# Mutating a nanobody against enamine/imine deaminase

Target, enamine/imine deaminase (possibly a single domain): MPTAVSTTGAPAAVGPYSQGVSTGDEPGSLIFVSGQVPLDPSTGTLVDGDVAAQAQRVLTNVGAVLEAAGLGYGDVVKTTVLLADIADFAAVNEVYARFFTGPVLPARAAFAVAALPLGARVEIEAVAQRP

Starting nanobody (VHH): DVQLQASGGGSVQAGGSLRLSCVASQNISDFFFLGWYRQVPGSQRERVALITIDDTAYAGSVEGRFTISRDNAKNSIYLQMNNLKPEDSAVYYCRAMFFRVYWGQGTQVTVSS

Modelled complex:
């Protein structure tokens, strides 16, 4: 039975979704982390700064959901990077590389979309696997 | 392999203070999440305090009374616990996360009324 992963360390869910979903407690079970936008989890508002600052906030929010599930960034097997403008990819990628450093990097899709919530410039979702 | 060594537990009367310390075997600046958890017998560990790259956060039951801090030069994380209550009695664990999650061994805190 899937279970919700919830934490106050990431922005609250403000719609019909969970911050994360775990498929089980056994090794090999998956944790799906909902797409994170660069919101301050205490205020629910978009952080100030450039796209690099937004990318760091997004990945910290992803980490908070992982942490609540008992996992680290090294357990992530897939990411999807959504950009408001493809021109931001290099800046986002530089920040991203600081978080995903292991011998096996997550599989990744990265692409631009028409718009992101609240005028965000970057959103990232992730899938992790329990070791 | 990362080792975390927690200390500073003990017995104290209600209203008192304790300071927990946790020393890491490697540079704590390598971890994006550093925290303190606690556990009473028969319960799951609960998060008490957390430092991330961007934030600090506290459980509602300890907010205003506990302060988490870090000293990168000493490879240490601290939990300053003030105005302790009997319900704060627990085994306290430090935790670090980046690539993987690492736990320290527990240190017992006992608060008598």
């Amino acid at each position: 039975m899937p279970t919700a992963v919830s934490t106050t360390g990431a922005p609250a869910a403000v719609g019909p979704y969970s911050q994360g979903v775990s498929t089980g407690d056994e090794p090999g079970s998956l944790i799906f982390v909902s797409g994170q936008v660069p919101l301050d989890p205490s205020t629910g508002t978009l952080v100030d700064g450039d796209v690099a600052a937004q990318a760091q906030r997004v990945l910290t929010n992803v980490g908070a959901v992982l942490e609540a599930a008992g996992l680290g960034y090294g357990d992530v097997v897939k990411t999807t990077v959504l950009l408001a403008d493809i021109a931001d990819f290099a800046a986002v990628n530089e920040v991203y590389a600081r978080f995903f450093t292991g011998p096996v990097l997550p599989a990744r899709a990265a692409f631009a979309v028409a718009a992101l919530p609240l005028g965000a410039r970057v959103e990232i979702e992730a899938v992790a696997q329990r070791p | 392999d990362v080792q975390l060594q927690a200390s500073g537990g003990g017995s104290v009367q209600a209203g008192g203070s304790l300071r927990l310390s946790c020393v890491a075997s490697q540079n704590i600046s390598d971890f994006f999440f550093l925290g303190w958890y606690r556990q009473v017998p028969g319960s799951q560990r609960e998060r008490v305090a957390l430092i991330t790259i961007d934030d600090t956060a506290y459980a509602g039951s300890v907010e205003g009374r506990f302060t988490i801090s870090r000293d990168n030069a000493k490879n240490s994380i601290y939990l300053q616990m003030n105005n302790l209550k009997p319900e704060d009695s627990a085994v306290y664990y430090c935790r670090a996360m980046f690539f993987r999650v690492y736990w320290g061994q527990g240190t017992q805190v006992t608060v008598s009324s």

Residues were numbered sequentially along each chain, not by an antibody scheme. The site was largely helical. The target's Q56, R57, T60, G63, A64 and E67 faced the binder's CDR1 and CDR2, with E67 also meeting framework residues Y37 and R47 and the CDR3 residue R95. The rest of CDR3 lay along the target's L71 to G74, near its F99 and G102.

All structures, and the effect of each mutation, were inferred from computer predictions rather than measured. Each mutant was built on and compared with the template, the best design up to that point.

## M97E and V101M

Computed binding fell sharply with M97E and V101M, and the mutant could not be placed reliably. In CDR3, M97 had rested against the target's G63, E67, G72 and Y73, and V101 against its L71. A glutamate beside the target's E67 may have been repelled, although neither mutation was tested alone.

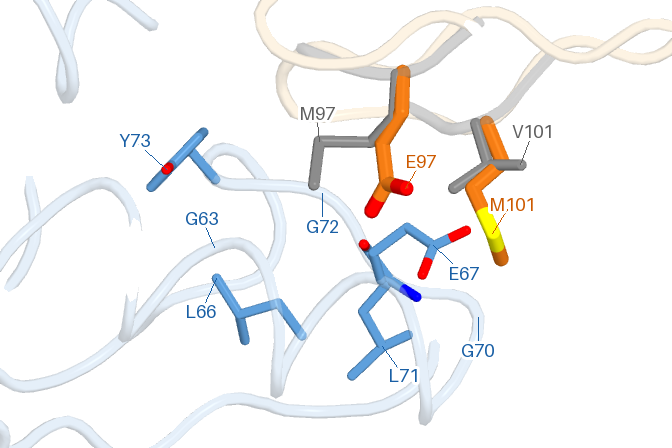
M97E and V101M overlaid on the template's pose near target E67, L71 and Y73, with old side chains gray, new ones orange and target residues blue. These views use one predicted model apiece and draw its polar contacts as dashes; the description keeps to bonds found in a majority of the models.

## F99N

F99N, in CDR3, raised computed binding greatly and became the template. Asparagine kept the backbone hydrogen bond and packing with the target's G74, but not the contact with its G102. Binder F98 gained contact with target T101, while binder D54 lost a salt bridge to target R57. A smaller, polar side chain perhaps let the loop settle better.

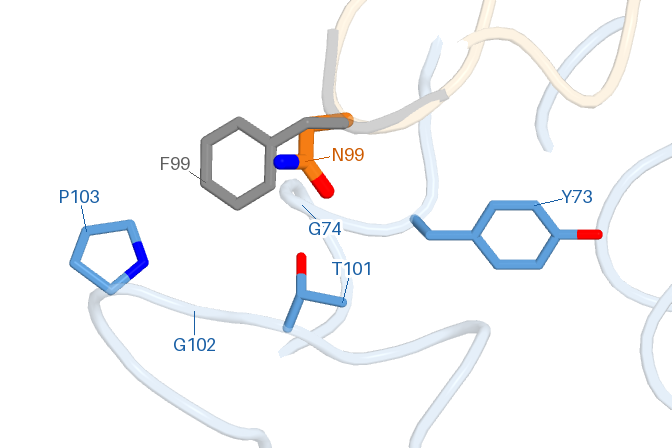
F99N beside target G74, T101 and G102.

## M97E, R100L and V101W

Combining M97E, R100L and V101W sent computed binding far down and left no dependable pose. R100 had only grazed the target's G72, while V101 had touched its G70 and L71. The recurrence of M97E again suggested misplaced charge, though the bulky tryptophan could also have interfered.

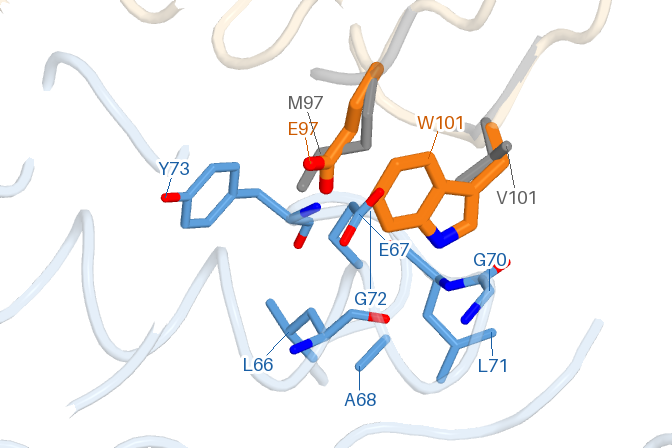
M97E and V101W overlaid on the template's pose near target E67, G70 and L71.

## F32L, D55T and F98N

With F32L, D55T and F98N, computed binding dropped steeply and the pose became uncertain. The binder gave up two rings that had lain against the target's F99, along with the aspartate that had paired with target R57. Their separate costs could not be resolved.

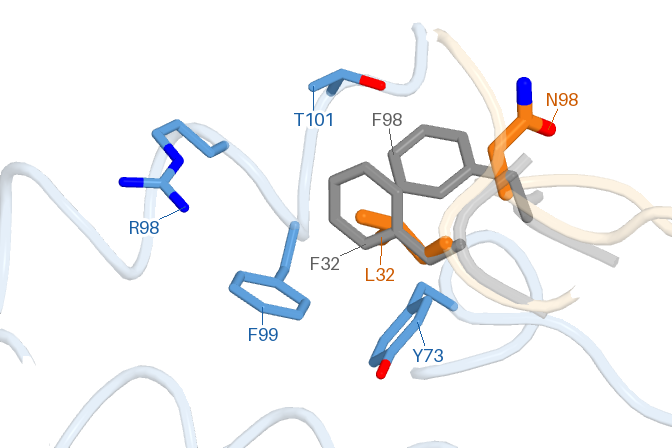
F98N and F32L near target Y73 and F99.

## I53D and F98P

I53D with F98P also lowered computed binding greatly, yielding no trustworthy complex. Aspartate put a charge where CDR2 had leaned on the target's Q56 and T60. Proline, lacking an amide hydrogen, may have disrupted the backbone hydrogen bond between position 98 and target Y73.

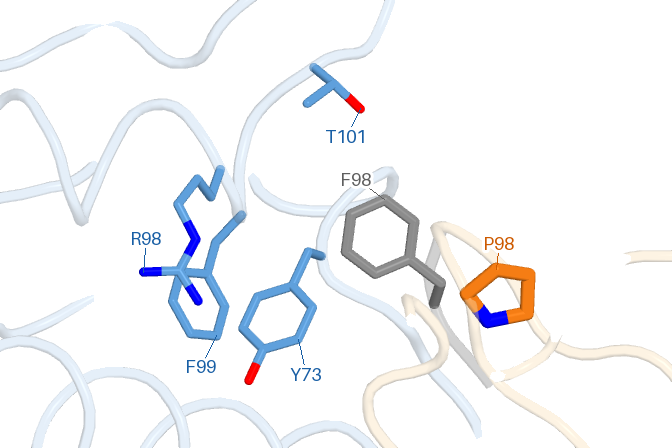
F98P near target Y73, F99 and T101.

## T52N, I53T and F98Y

A large fall in computed binding followed T52N, I53T and F98Y. Tyrosine kept the backbone bond to target Y73 and hydrogen-bonded to target T101, but lost the phenylalanine's packing. In CDR2, N52 only brushed the target's T60, T53 made no lasting contact, and D54 lost its bond to target Q56, suggesting that this loop had loosened.

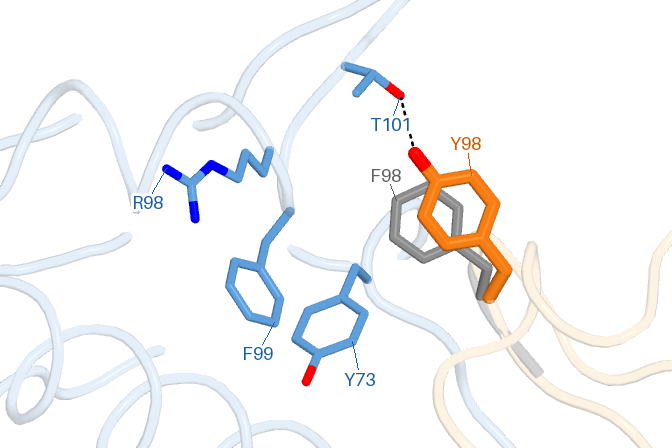
F98Y beside target Y73, F99 and T101.

## D54E and D55M

Computed binding was much lower for D54E with D55M, and no convincing pose emerged. D54 had hydrogen-bonded to the target's Q56 and T60, and D55 had formed a salt bridge with its R57. Glutamate may have been too long for the former role, and methionine could not fill the latter.

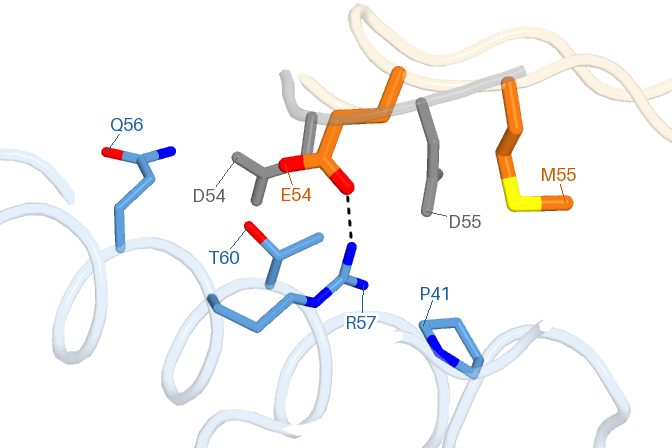
D54E and D55M near target Q56, R57 and T60.

## F33W and R95H

F33W and R95H together drove computed binding sharply down. The larger CDR1 ring still met the target's T60, G63 and A64, but no longer its E67 or Y73. Histidine, shorter and usually neutral, hydrogen-bonded to target E67 without forming arginine's salt bridge. Either loss could have mattered.

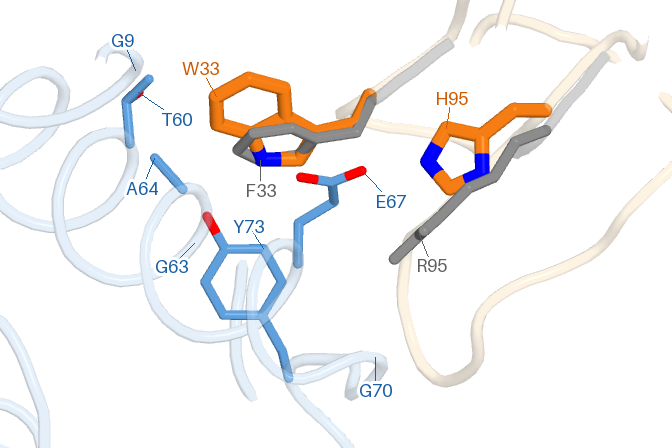
F33W and R95H near target G63, A64, E67 and Y73.

## A57F, R95K and F98G

Computed binding went up with A57F, R95K and F98G, and this mutant became the template. Lysine preserved arginine's interactions with target E67, and the new CDR2 phenylalanine grazed target T8. Glycine gave up side-chain packing but retained the backbone bond to target Y73, while binder N99 gained hydrogen bonds to target T101 and G102. The ring at 98 thus seemed dispensable here, although no single mutation could be credited.

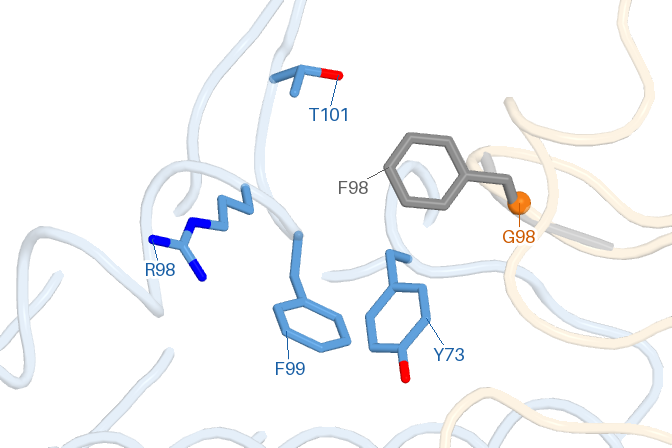
F98G beside target Y73, F99 and T101.

## F57L and R100T

F57L with R100T raised computed binding, and both were carried forward. Leucine lightly touched the target's T8 and G9, and threonine, like arginine, only skimmed its G72. Binder L50 gained packing on target E67, and binder N99 exchanged its bond to target T101 for one to the G74 backbone. These small shifts did not clearly explain the gain.

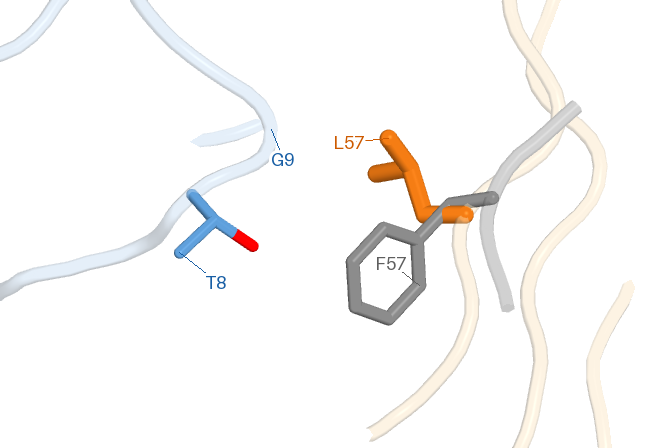
F57L near target T8 and G9.

## D54P and L57W

Computed binding plunged with D54P and L57W. Proline could not reproduce the aspartate's hydrogen bonds to target Q56 and T60. Tryptophan packed against and hydrogen-bonded to target T8, but binder R47 lost its bonds to T7 and T8 while gaining a salt bridge to target E67.

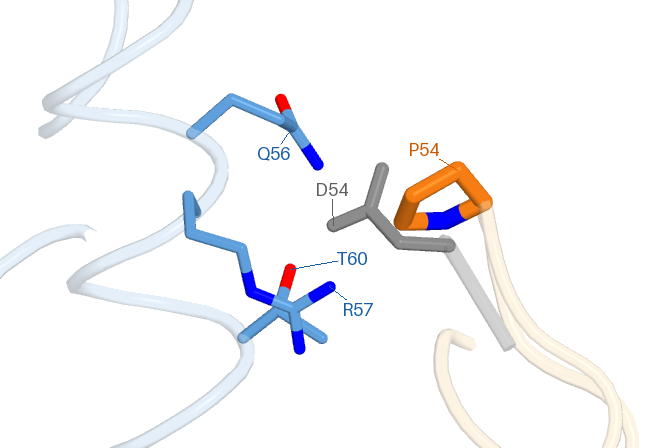
D54P near target Q56, R57 and T60.

## L57Y

On its own, L57Y lowered computed binding. Tyrosine pressed more closely on the target's T8 than leucine had, and binder R47 again paired with target E67. The contacts left the decline unexplained, but closer packing on T8 was evidently no guarantee of improvement.

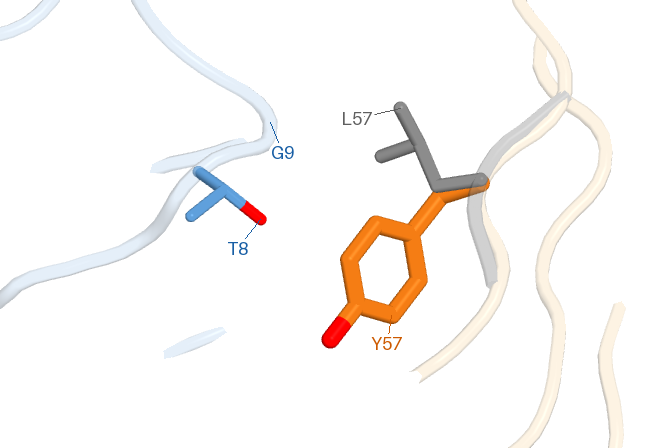
L57Y near target T8 and G9.

## K95G

K95G brought computed binding down. It removed the lysine's salt bridge, backbone hydrogen bond and packing with target E67, and binder F33 and M97 lost contact with target Y73 and L71, respectively. Binder R47 formed its own salt bridge to E67, apparently an insufficient substitute.

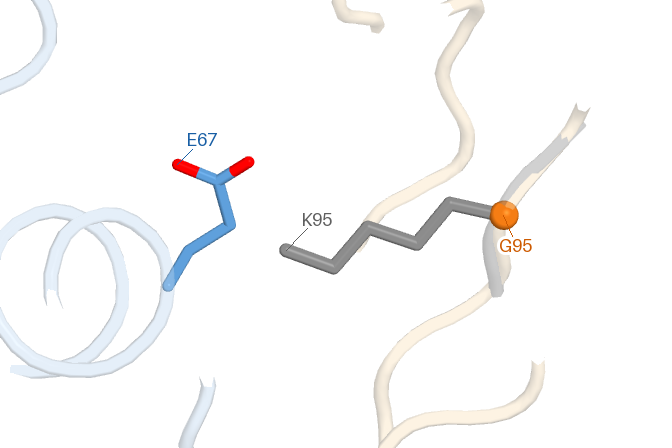
K95G beside target E67.

## I53G

Computed binding declined with I53G. Isoleucine had rested on the target's Q56, T60 and F99, whereas glycine made no stable contact. Neighbouring binder D54 lost both hydrogen bonds, suggesting that the branched side chain had helped hold CDR2 against the helix.

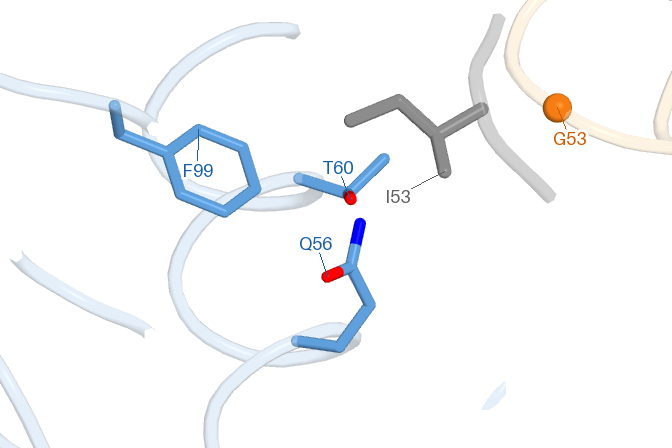
I53G near target Q56, T60 and F99.

## T52A, T100L and V101L

The mutant carrying T52A, T100L and V101L had lower computed binding. L101 reached the target's E67 and G70 as well as L71, while A52 and L100 remained peripheral. Binder D54 lost its bond to target T60 and its packing on R57, which may have outweighed the broader CDR3 contact.

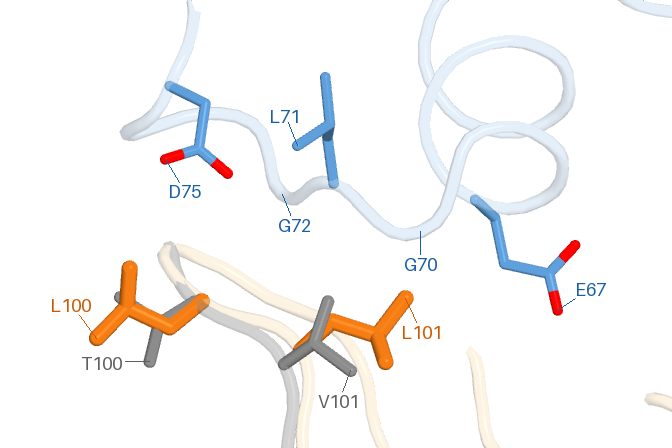
V101L and T100L near target E67, G70, L71 and G72.

## L50I, D54G and N99R

L50I, D54G and N99R reduced computed binding. I50 drew away from target E67, and G54 lost the aspartate's contacts altogether. R99 kept the backbone bond to target G74, but merely packed against G74 and G102 where asparagine had made additional hydrogen bonds. Any of these losses could have contributed.

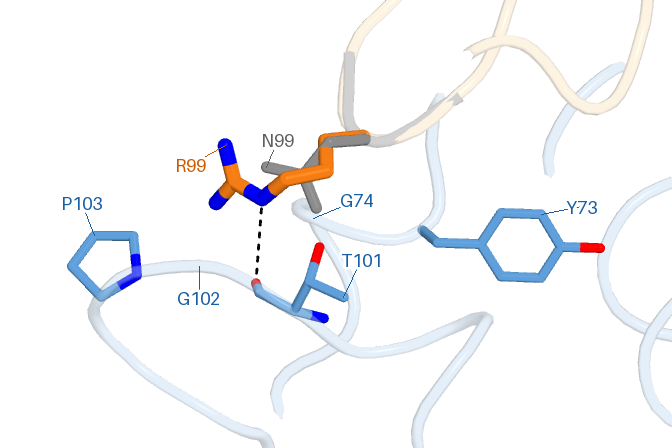
N99R beside target G74 and G102.

## F32W

F32W left computed binding essentially unchanged, so the template was retained. Tryptophan kept the contacts with the target's Y73 and F99 and added one with its R98, while binder I53 lost touch with target F99. This CDR1 position appeared to accept either ring.

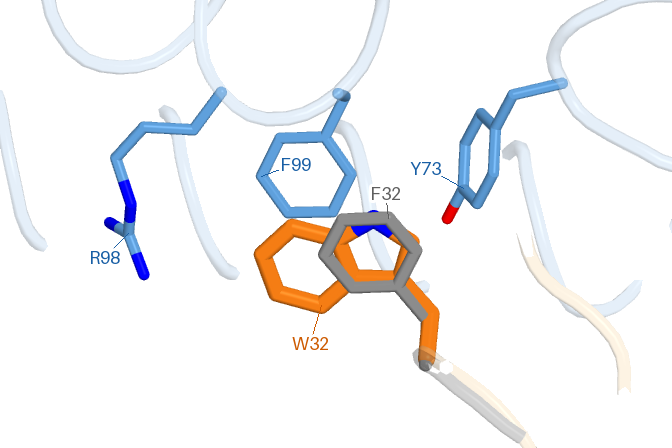
F32W near target Y73, R98 and F99.

## The resulting design and what the target favored

The best design carried A57L, R95K, F98G, F99N and R100T. Its computed binding was far above that of the start, and its interface was predicted with confidence.

Final sequence: DVQLQASGGGSVQAGGSLRLSCVASQNISDFFFLGWYRQVPGSQRERVALITIDDTLYAGSVEGRFTISRDNAKNSIYLQMNNLKPEDSAVYYCKAMGNTVYWGQGTQVTVSS

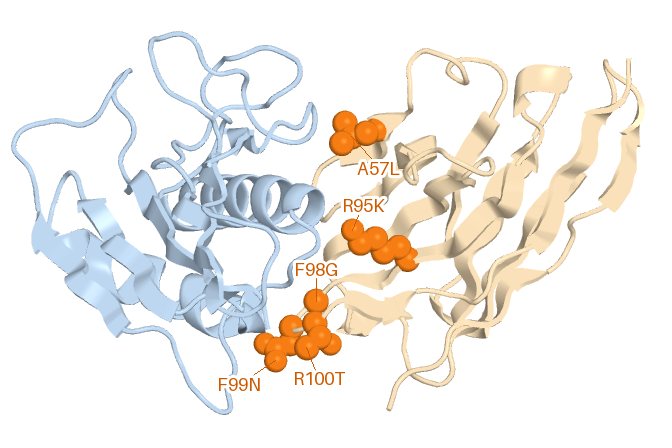
The whole final complex, with the target pale blue, the binder pale orange and side chains that differ from the start as orange spheres.

The predictions favored a long, positive side chain at binder position 95 facing target E67, and a branched hydrophobic residue at 53 against target Q56 and T60. In CDR3 they favored backbone pairing with target Y73 and G74, with glycine sufficient at 98 and asparagine preferred to phenylalanine at 99. Either phenylalanine or tryptophan suited position 32.

Less directly, since these positions changed only alongside others, they favored keeping the binder's F33 and M97 against the helix, D54 for hydrogen bonding and D55 opposite target R57. They argued against tyrosine in place of leucine at 57 and glycine at 53 or 95 and, more tentatively, against an acid at 97 or proline at 54 or 98.